Nanobody design against a DnaA C-terminal domain-containing protein

The starting design is a 125-residue nanobody that sets its CDR2 and CDR3 loops against a mostly helical surface. That surface belongs to a chromosomal replication initiator DnaA C-terminal domain-containing protein from Pseudomonadota, of which the sequence here may be one domain.

Target: MKEYIFKQYTENICTHLGIESSDLFVKSREAGVVEARQLLFYLCHDKRQMKFTEIKSYADKVGLVQDVSNIAHAVHSFKAKVDKDPDLLHIIQKLNKIEH

Starting nanobody: QVQLVESGGGSVQAGGSLRLSCAASGKTSSNYVMGWFRQAPGKEREGVAALLLASGSTYYADSVKGRFTVSLDNAKNTVYLQMNSLKPEDTALYYCAAKGLSLSSLLRPESYDYWGQGTQVTVSA

In silico complex, binder last:
Amino acid sequence: MKEYIFKQYTENICTHLGIESSDLFVKSREAGVVEARQLLFYLCHDKRQMKFTEIKSYADKVGLVQDVSNIAHAVHSFKAKVDKDPDLLHIIQKLNKIEH
Amino acid sequence: QVQLVESGGGSVQAGGSLRLSCAASGKTSSNYVMGWFRQAPGKEREGVAALLLASGSTYYADSVKGRFTVSLDNAKNTVYLQMNSLKPEDTALYYCAAKGLSLSSLLRPESYDYWGQGTQVTVSA
């Protein structure tokens, strides 16, 4: 189920960074938190084929109100970082693992 | 704001081990990323390992994977680099560095804000 995958990515990212999931969904200007939100949306869209509208619906349920254009921008911005930083590929593979 | 002091460098024969320490003081935060870097004569400074303090997540350069381990002692505010199976190619001045929470550029020296003075590691054949 796509909502389960969204939640699992949230947990994986937060565990990796050592932050709470609530920290991820508060509007923070801390670069690492902004980057973590971008990564969450990127994994959902790029690795799990979620539409931006689906991602928005799951984000809304956890209190992260983002319009579709902001989600699309985040995905594209993070993809550009991946193209420039090979070390991110290793992190993405680790965090893309979903446990049952 | 943050002061970093390395120690534990020295000379060893190939195949030996050393443990480097990086003591952190000042305004430290559990949100920091700590990195180990090295610079051999005539070469650019390169990333060796990184540790996210809050989670304990670690990263290693391919050249040191399986031989080096980074760890944290919270009680002493000290990050360690355990170096095993040392090779002459590991000879360098080793630095610890710190920056704020980040997912990217963990082994890139230009992304780090705070630096120690370095400790010399020499590995003889």
């Amino acid at each position: 189920m796509k909502e389960y995958i969204f939640k699992q990515y949230t947990e994986n990212i937060c565990t990796h960074l050592g932050i709470e999931s609530s920290d991820l969904f508060v509007k923070s200007r801390e670069a690492g938190v902004v980057e973590a939100r971008q990564l969450l949306f990127y994994l959902c869209h790029d690795k799990r084929q979620m539409k931006f509208t689906e991602i928005k619906s799951y984000a809304d349920k956890v209190g992260l109100v983002q319009d579709v254009s902001n989600i699309a921008h985040a995905v594209h911005s993070f993809k550009a970082k991946v193209d420039k930083d090979p070390d991110l590929l290793h992190i993405i593979q680790k965090l893309n693992k979903i446990e049952h | 704001q943050v002061q970093l002091v390395e120690s534990g460098g020295g000379s060893v024969q190939a195949g030996g081990s050393l443990r480097l320490s990086c003591a952190a003081s000042g305004k430290t935060s559990s949100n920091y990323v700590m990195g180990w870097f090295r610079q051999a004569p005539g070469k650019e400074r390169e990333g060796v390992a990184a540790l996210l303090l809050a989670s304990g997540s670690t990263y290693y350069a391919d050249s040191v994977k399986g031989r080096f381990t980074v760890s944290l002692d919270n009680a002493k505010n000290t990050v360690y680099l355990q170096m095993n199976s040392l090779k002459p190619e590991d000879t360098a001045l080793y630095y610890c560095a710190a920056k704020g929470l980040s997912l990217s550029s963990l082994l890139r020296p230009e992304s780090y804000d705070y630096w120690g003075q370095g400790t010399q590691v020499t590995v003889s054949a």

All structures and binding effects described here come from computation and await testing at the bench. Numbering is sequential along each chain rather than by an antibody scheme, and residues are the nanobody's unless identified as the target's.

In CDR2, L52 and A54 cover target H16, L17 and G18, while S55, S57 and Y59 hydrogen-bond to target H16. In CDR3, L101 rests on target L17 and G32, and L103 sits among target L17, E35, A36 and L39. S104 and the L103 backbone hydrogen-bond to target E35, and the S105 backbone to target D85. This design is the first incumbent, the best so far, on which each round builds.

Round 1 combines S55G and S102D, and predicted binding is sharply reduced. Glycine removes the hydroxyl that bonds to the target H16 backbone, and aspartate brings negative charge near target E35. Either could hurt, but the variant has no reliable pose to inspect.

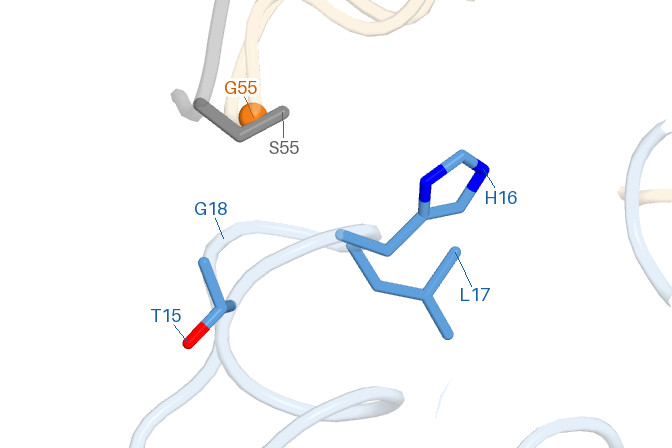
S55G is shown near target T15, H16, L17 and G18, with the old side chain gray, the new orange and target residues blue. Only one of the repeated predictions is pictured each time, with dashes for its possible hydrogen bonds; some don't hold up in repeat predictions, and the text doesn't count them.

Round 2 tries S102H, which underperforms in silico. Serine only grazes target L17 and E35, and histidine gains nothing, while L103 loses its packing on target E35, A36 and L39. The larger ring may unseat its neighbor.

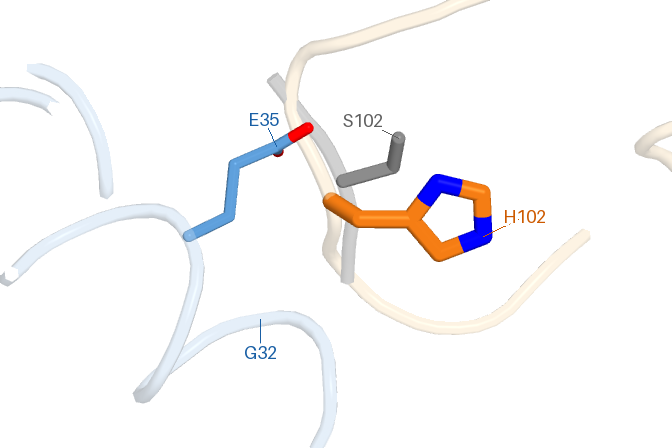
S102H is shown beside target G32 and E35.

In round 3, A54R leaves predicted binding essentially unchanged. Arginine lies against target G18 as alanine does and adds a hydrogen bond to its backbone, perhaps worth little in competition with water. The starting design stays.

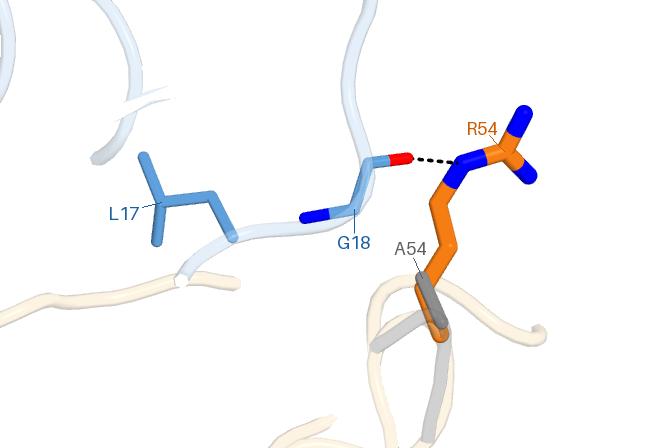
A54R is shown with target L17 and G18.

Round 4 pairs Y59F with L103R and is strongly disfavored by the calculation. No dependable pose emerges. Phenylalanine lacks the hydroxyl that bonds to target H16, and arginine puts a charge into the largely nonpolar site around target L17, A36 and L39. The charge seems the likelier problem, though the effects are not separated.

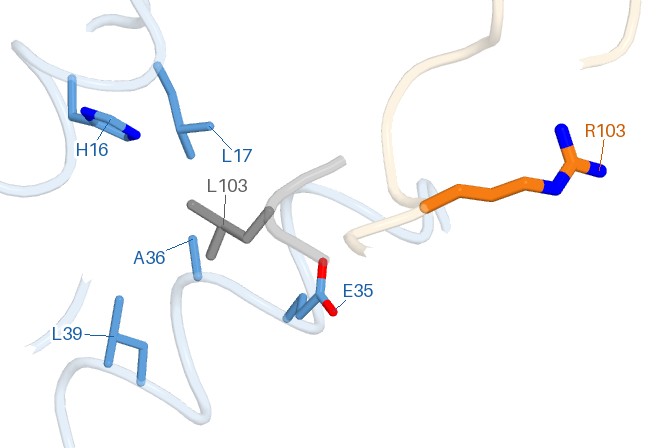
L103R is overlaid on the earlier design's pose, among target L17, E35, A36 and L39.

Round 5 makes Y59S, and predicted binding is improved. Tyrosine's contacts with target H16 and I91 give way to a hydrogen bond to target D87. Further bonds join the backbones of L101 and target G32, S102 and target E35, and S105 and target D85, suggesting that the smaller residue lets CDR3 settle better. This becomes the incumbent.

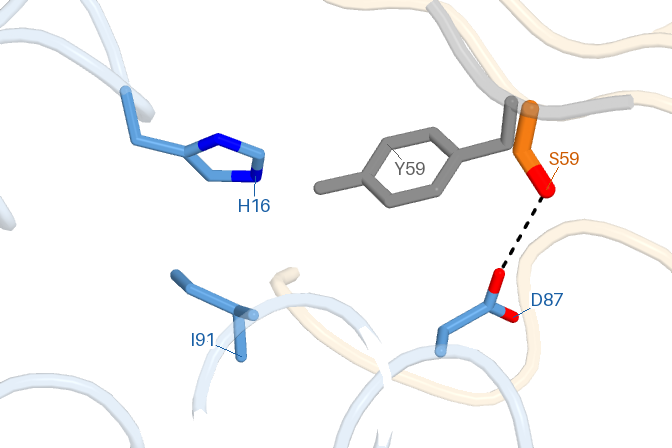
Y59S is shown with target H16, D87 and I91.

In round 6, L106V underperforms the incumbent in silico. Leucine leans on target D87 and bonds to it through the backbone, whereas valine holds no lasting contact. The bonds just gained by S59, L101 and S102 also disappear, so the shorter side chain may shift the loop.

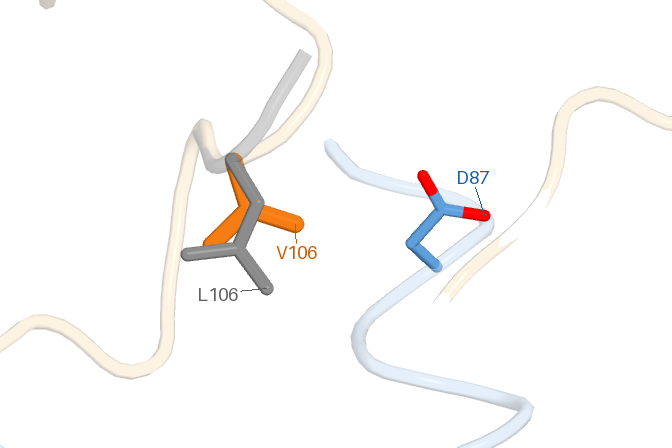
L106V is shown beside target D87.

Round 7 introduces L101S, and predicted binding is greatly reduced. In the incumbent, leucine lies against target L17 and E30, its backbone bonded to target G32. The serine variant cannot be placed with confidence, which points to a need for nonpolar bulk here.

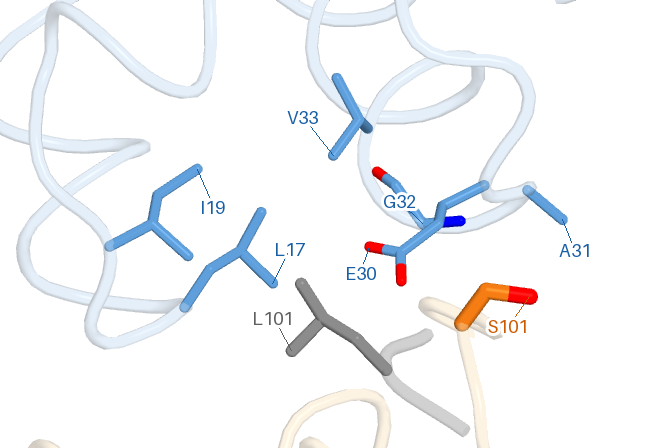
L101S is shown near target L17, I19, E30 and G32.

Round 8 tests L101V, which the calculation disfavors. Valine still touches target L17 and G32, but without the backbone bond, and L52, A54 and S55 lose contacts along target H16 to G18. It appears to replace leucine only in part, so L101 stays.

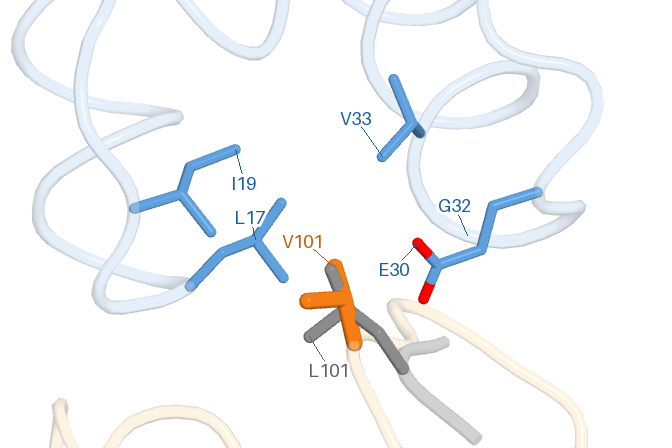
L101V is shown near target L17, I19, E30 and G32.

In round 9, L103M underperforms by a wide margin in silico. Methionine keeps leucine's contacts with target L17, E35, A36 and L39, so these do not explain the result. Elsewhere, L101 loses its bond to target G32 and L106 lets go of target D87, hinting that the longer chain displaces the loop.

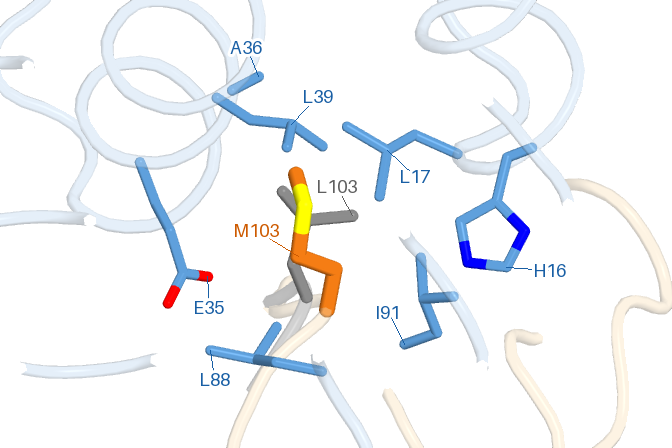
L103M is shown among target L17, E35, A36 and L39.

Round 10 brings S105Y, which is favored by the calculation. The backbone bond to target D85 survives, and serine's side-chain bond is exchanged for packing against target K84 and D85. L107 also meets target D87. The added surface apparently outweighs the loss of the S59 bond to target D87 and the L101 bond to target G32. The incumbent now carries Y59S and S105Y.

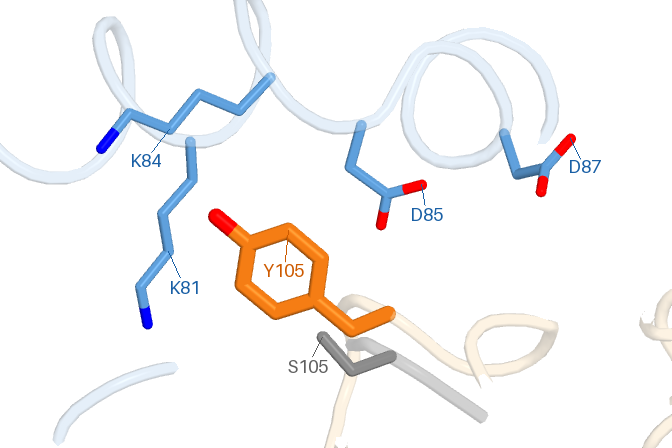
S105Y is shown with target K81, K84, D85 and D87.

With S57Y in round 11, predicted binding is reduced. Tyrosine reaches target D87, H90, I91 and K94, but gives up serine's hydrogen bonds to target H16, and S55 loses its bond there too. The broader contact seems a poor trade for the close polar fit of CDR2.

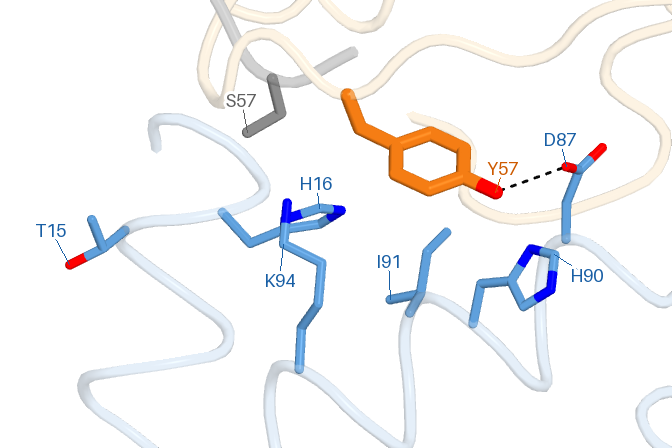
S57Y is shown with target H16, D87, H90, I91 and K94.

Round 12 combines L101G and Y105E, and the calculation heavily disfavors the pair. The binding pose becomes uncertain. Glycine removes the side chain resting on target L17, while glutamate replaces the ring with a like charge beside target D85. Either or both may be responsible.

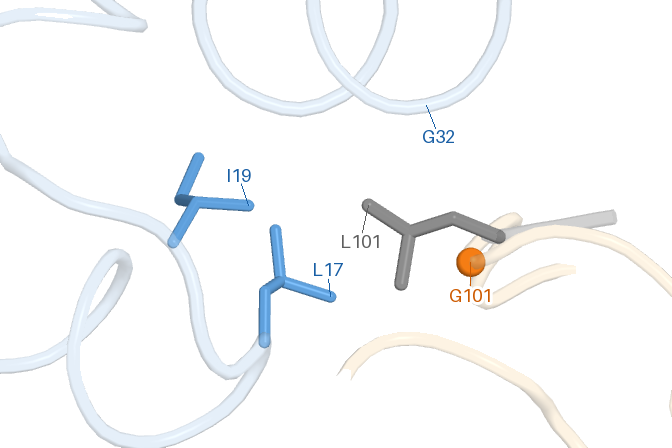
L101G is shown near target L17, I19 and G32.

In round 13, S104I underperforms in silico. Isoleucine keeps the contact with target L88 and presses against target E35 and K81, but cannot make serine's hydrogen bond to target E35. That carboxylate probably prefers a polar partner.

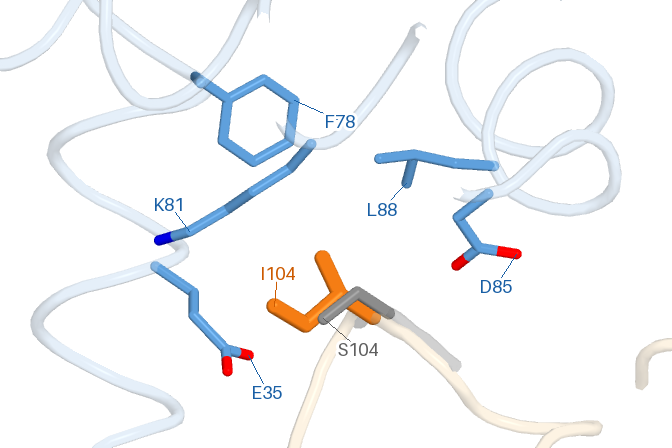
S104I is shown with target E35, K81 and L88.

Round 14 tries S104Y, and predicted binding drops steeply. Tyrosine touches target E35, F78, K81 and L88, but its hydroxyl bonds to target Q38 instead of target E35. Both replacements suggest that this position needs a small hydrogen-bond donor.

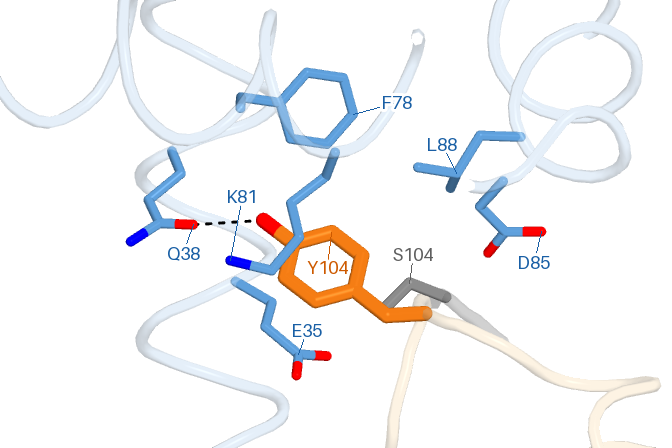
S104Y is shown with target E35, Q38, F78, K81 and L88.

Round 15 joins L52M with S102H and falls far short of the incumbent in silico. Methionine covers target H16 and L17 as leucine does, although S57 no longer packs against target H16. Histidine trades serine's bond to target E35 for contact with target A31. These modest changes do not readily explain so large a loss.

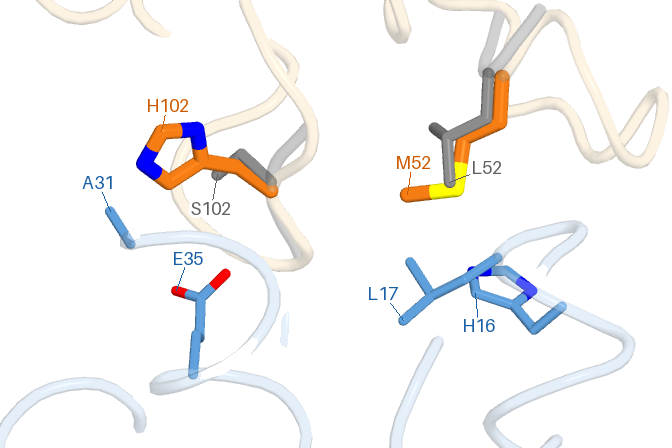
L52M and S102H are shown with target H16, L17, A31 and E35.

Round 16 applies S102H alone, and predicted binding is reduced. The same exchange of target E35 for target A31 occurs. The penalty is smaller than for the pair, implying that L52M adds a cost despite its preserved contacts.

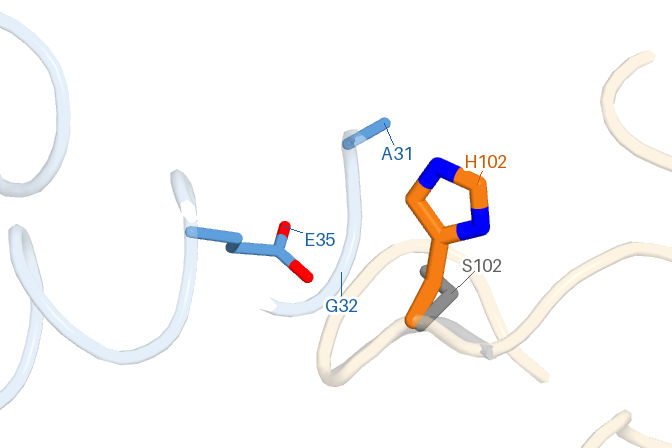
S102H is shown beside target A31, G32 and E35.

Round 17 combines S59T and L103I, and the variant outperforms the incumbent in silico. Threonine, like serine, only skims the target, near target D87 and I91. Isoleucine keeps leucine's contacts and regains target A36, while Y105 reaches target K81 and S102 loses its bond to target E35. A better fit at 103 is plausible, but neither mutation is tested alone. Both are kept.

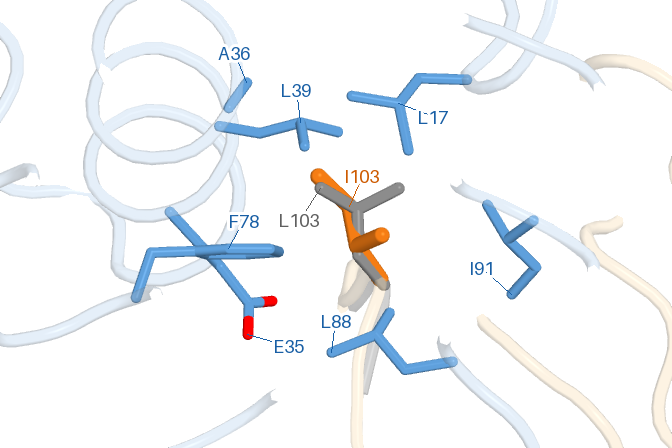
L103I is shown among target L17, E35, A36 and L39.

This last variant is the best overall. It differs from the start by Y59T, L103I and S105Y, with greatly improved predicted binding and a confidently modelled interface.

Final nanobody: QVQLVESGGGSVQAGGSLRLSCAASGKTSSNYVMGWFRQAPGKEREGVAALLLASGSTTYADSVKGRFTVSLDNAKNTVYLQMNSLKPEDTALYYCAAKGLSISYLLRPESYDYWGQGTQVTVSA

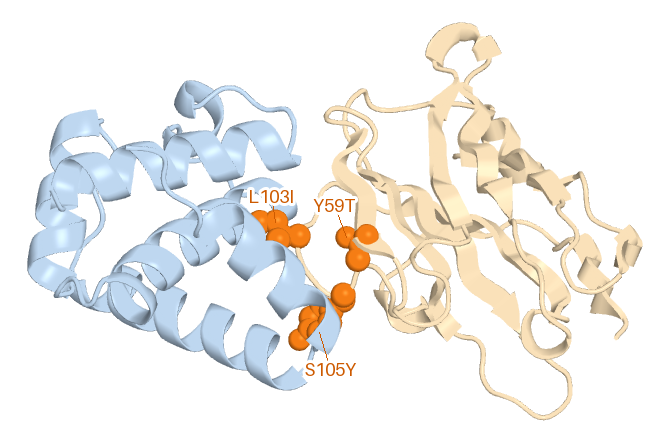
The final complex shows the target in pale blue and the nanobody in pale orange, with side chains that differ from the start as orange spheres.

The predictions favor a nonpolar core around target L17, formed by leucines at 52 and 101 and isoleucine or leucine at 103. Around it they favor small hydroxyl side chains, with S55 and S57 bonding to target H16 and S104 to target E35. At the edge, they prefer serine or threonine at 59, tyrosine at 105 against target K81 and D85, and leucine over valine at 106.

They disfavor shortening 101, methionine at 103 and probably 52, and bulky residues at 57, 102 and 104, even when these reach more of the target. New charges in CDR3 also look risky, though they appear only in paired mutations.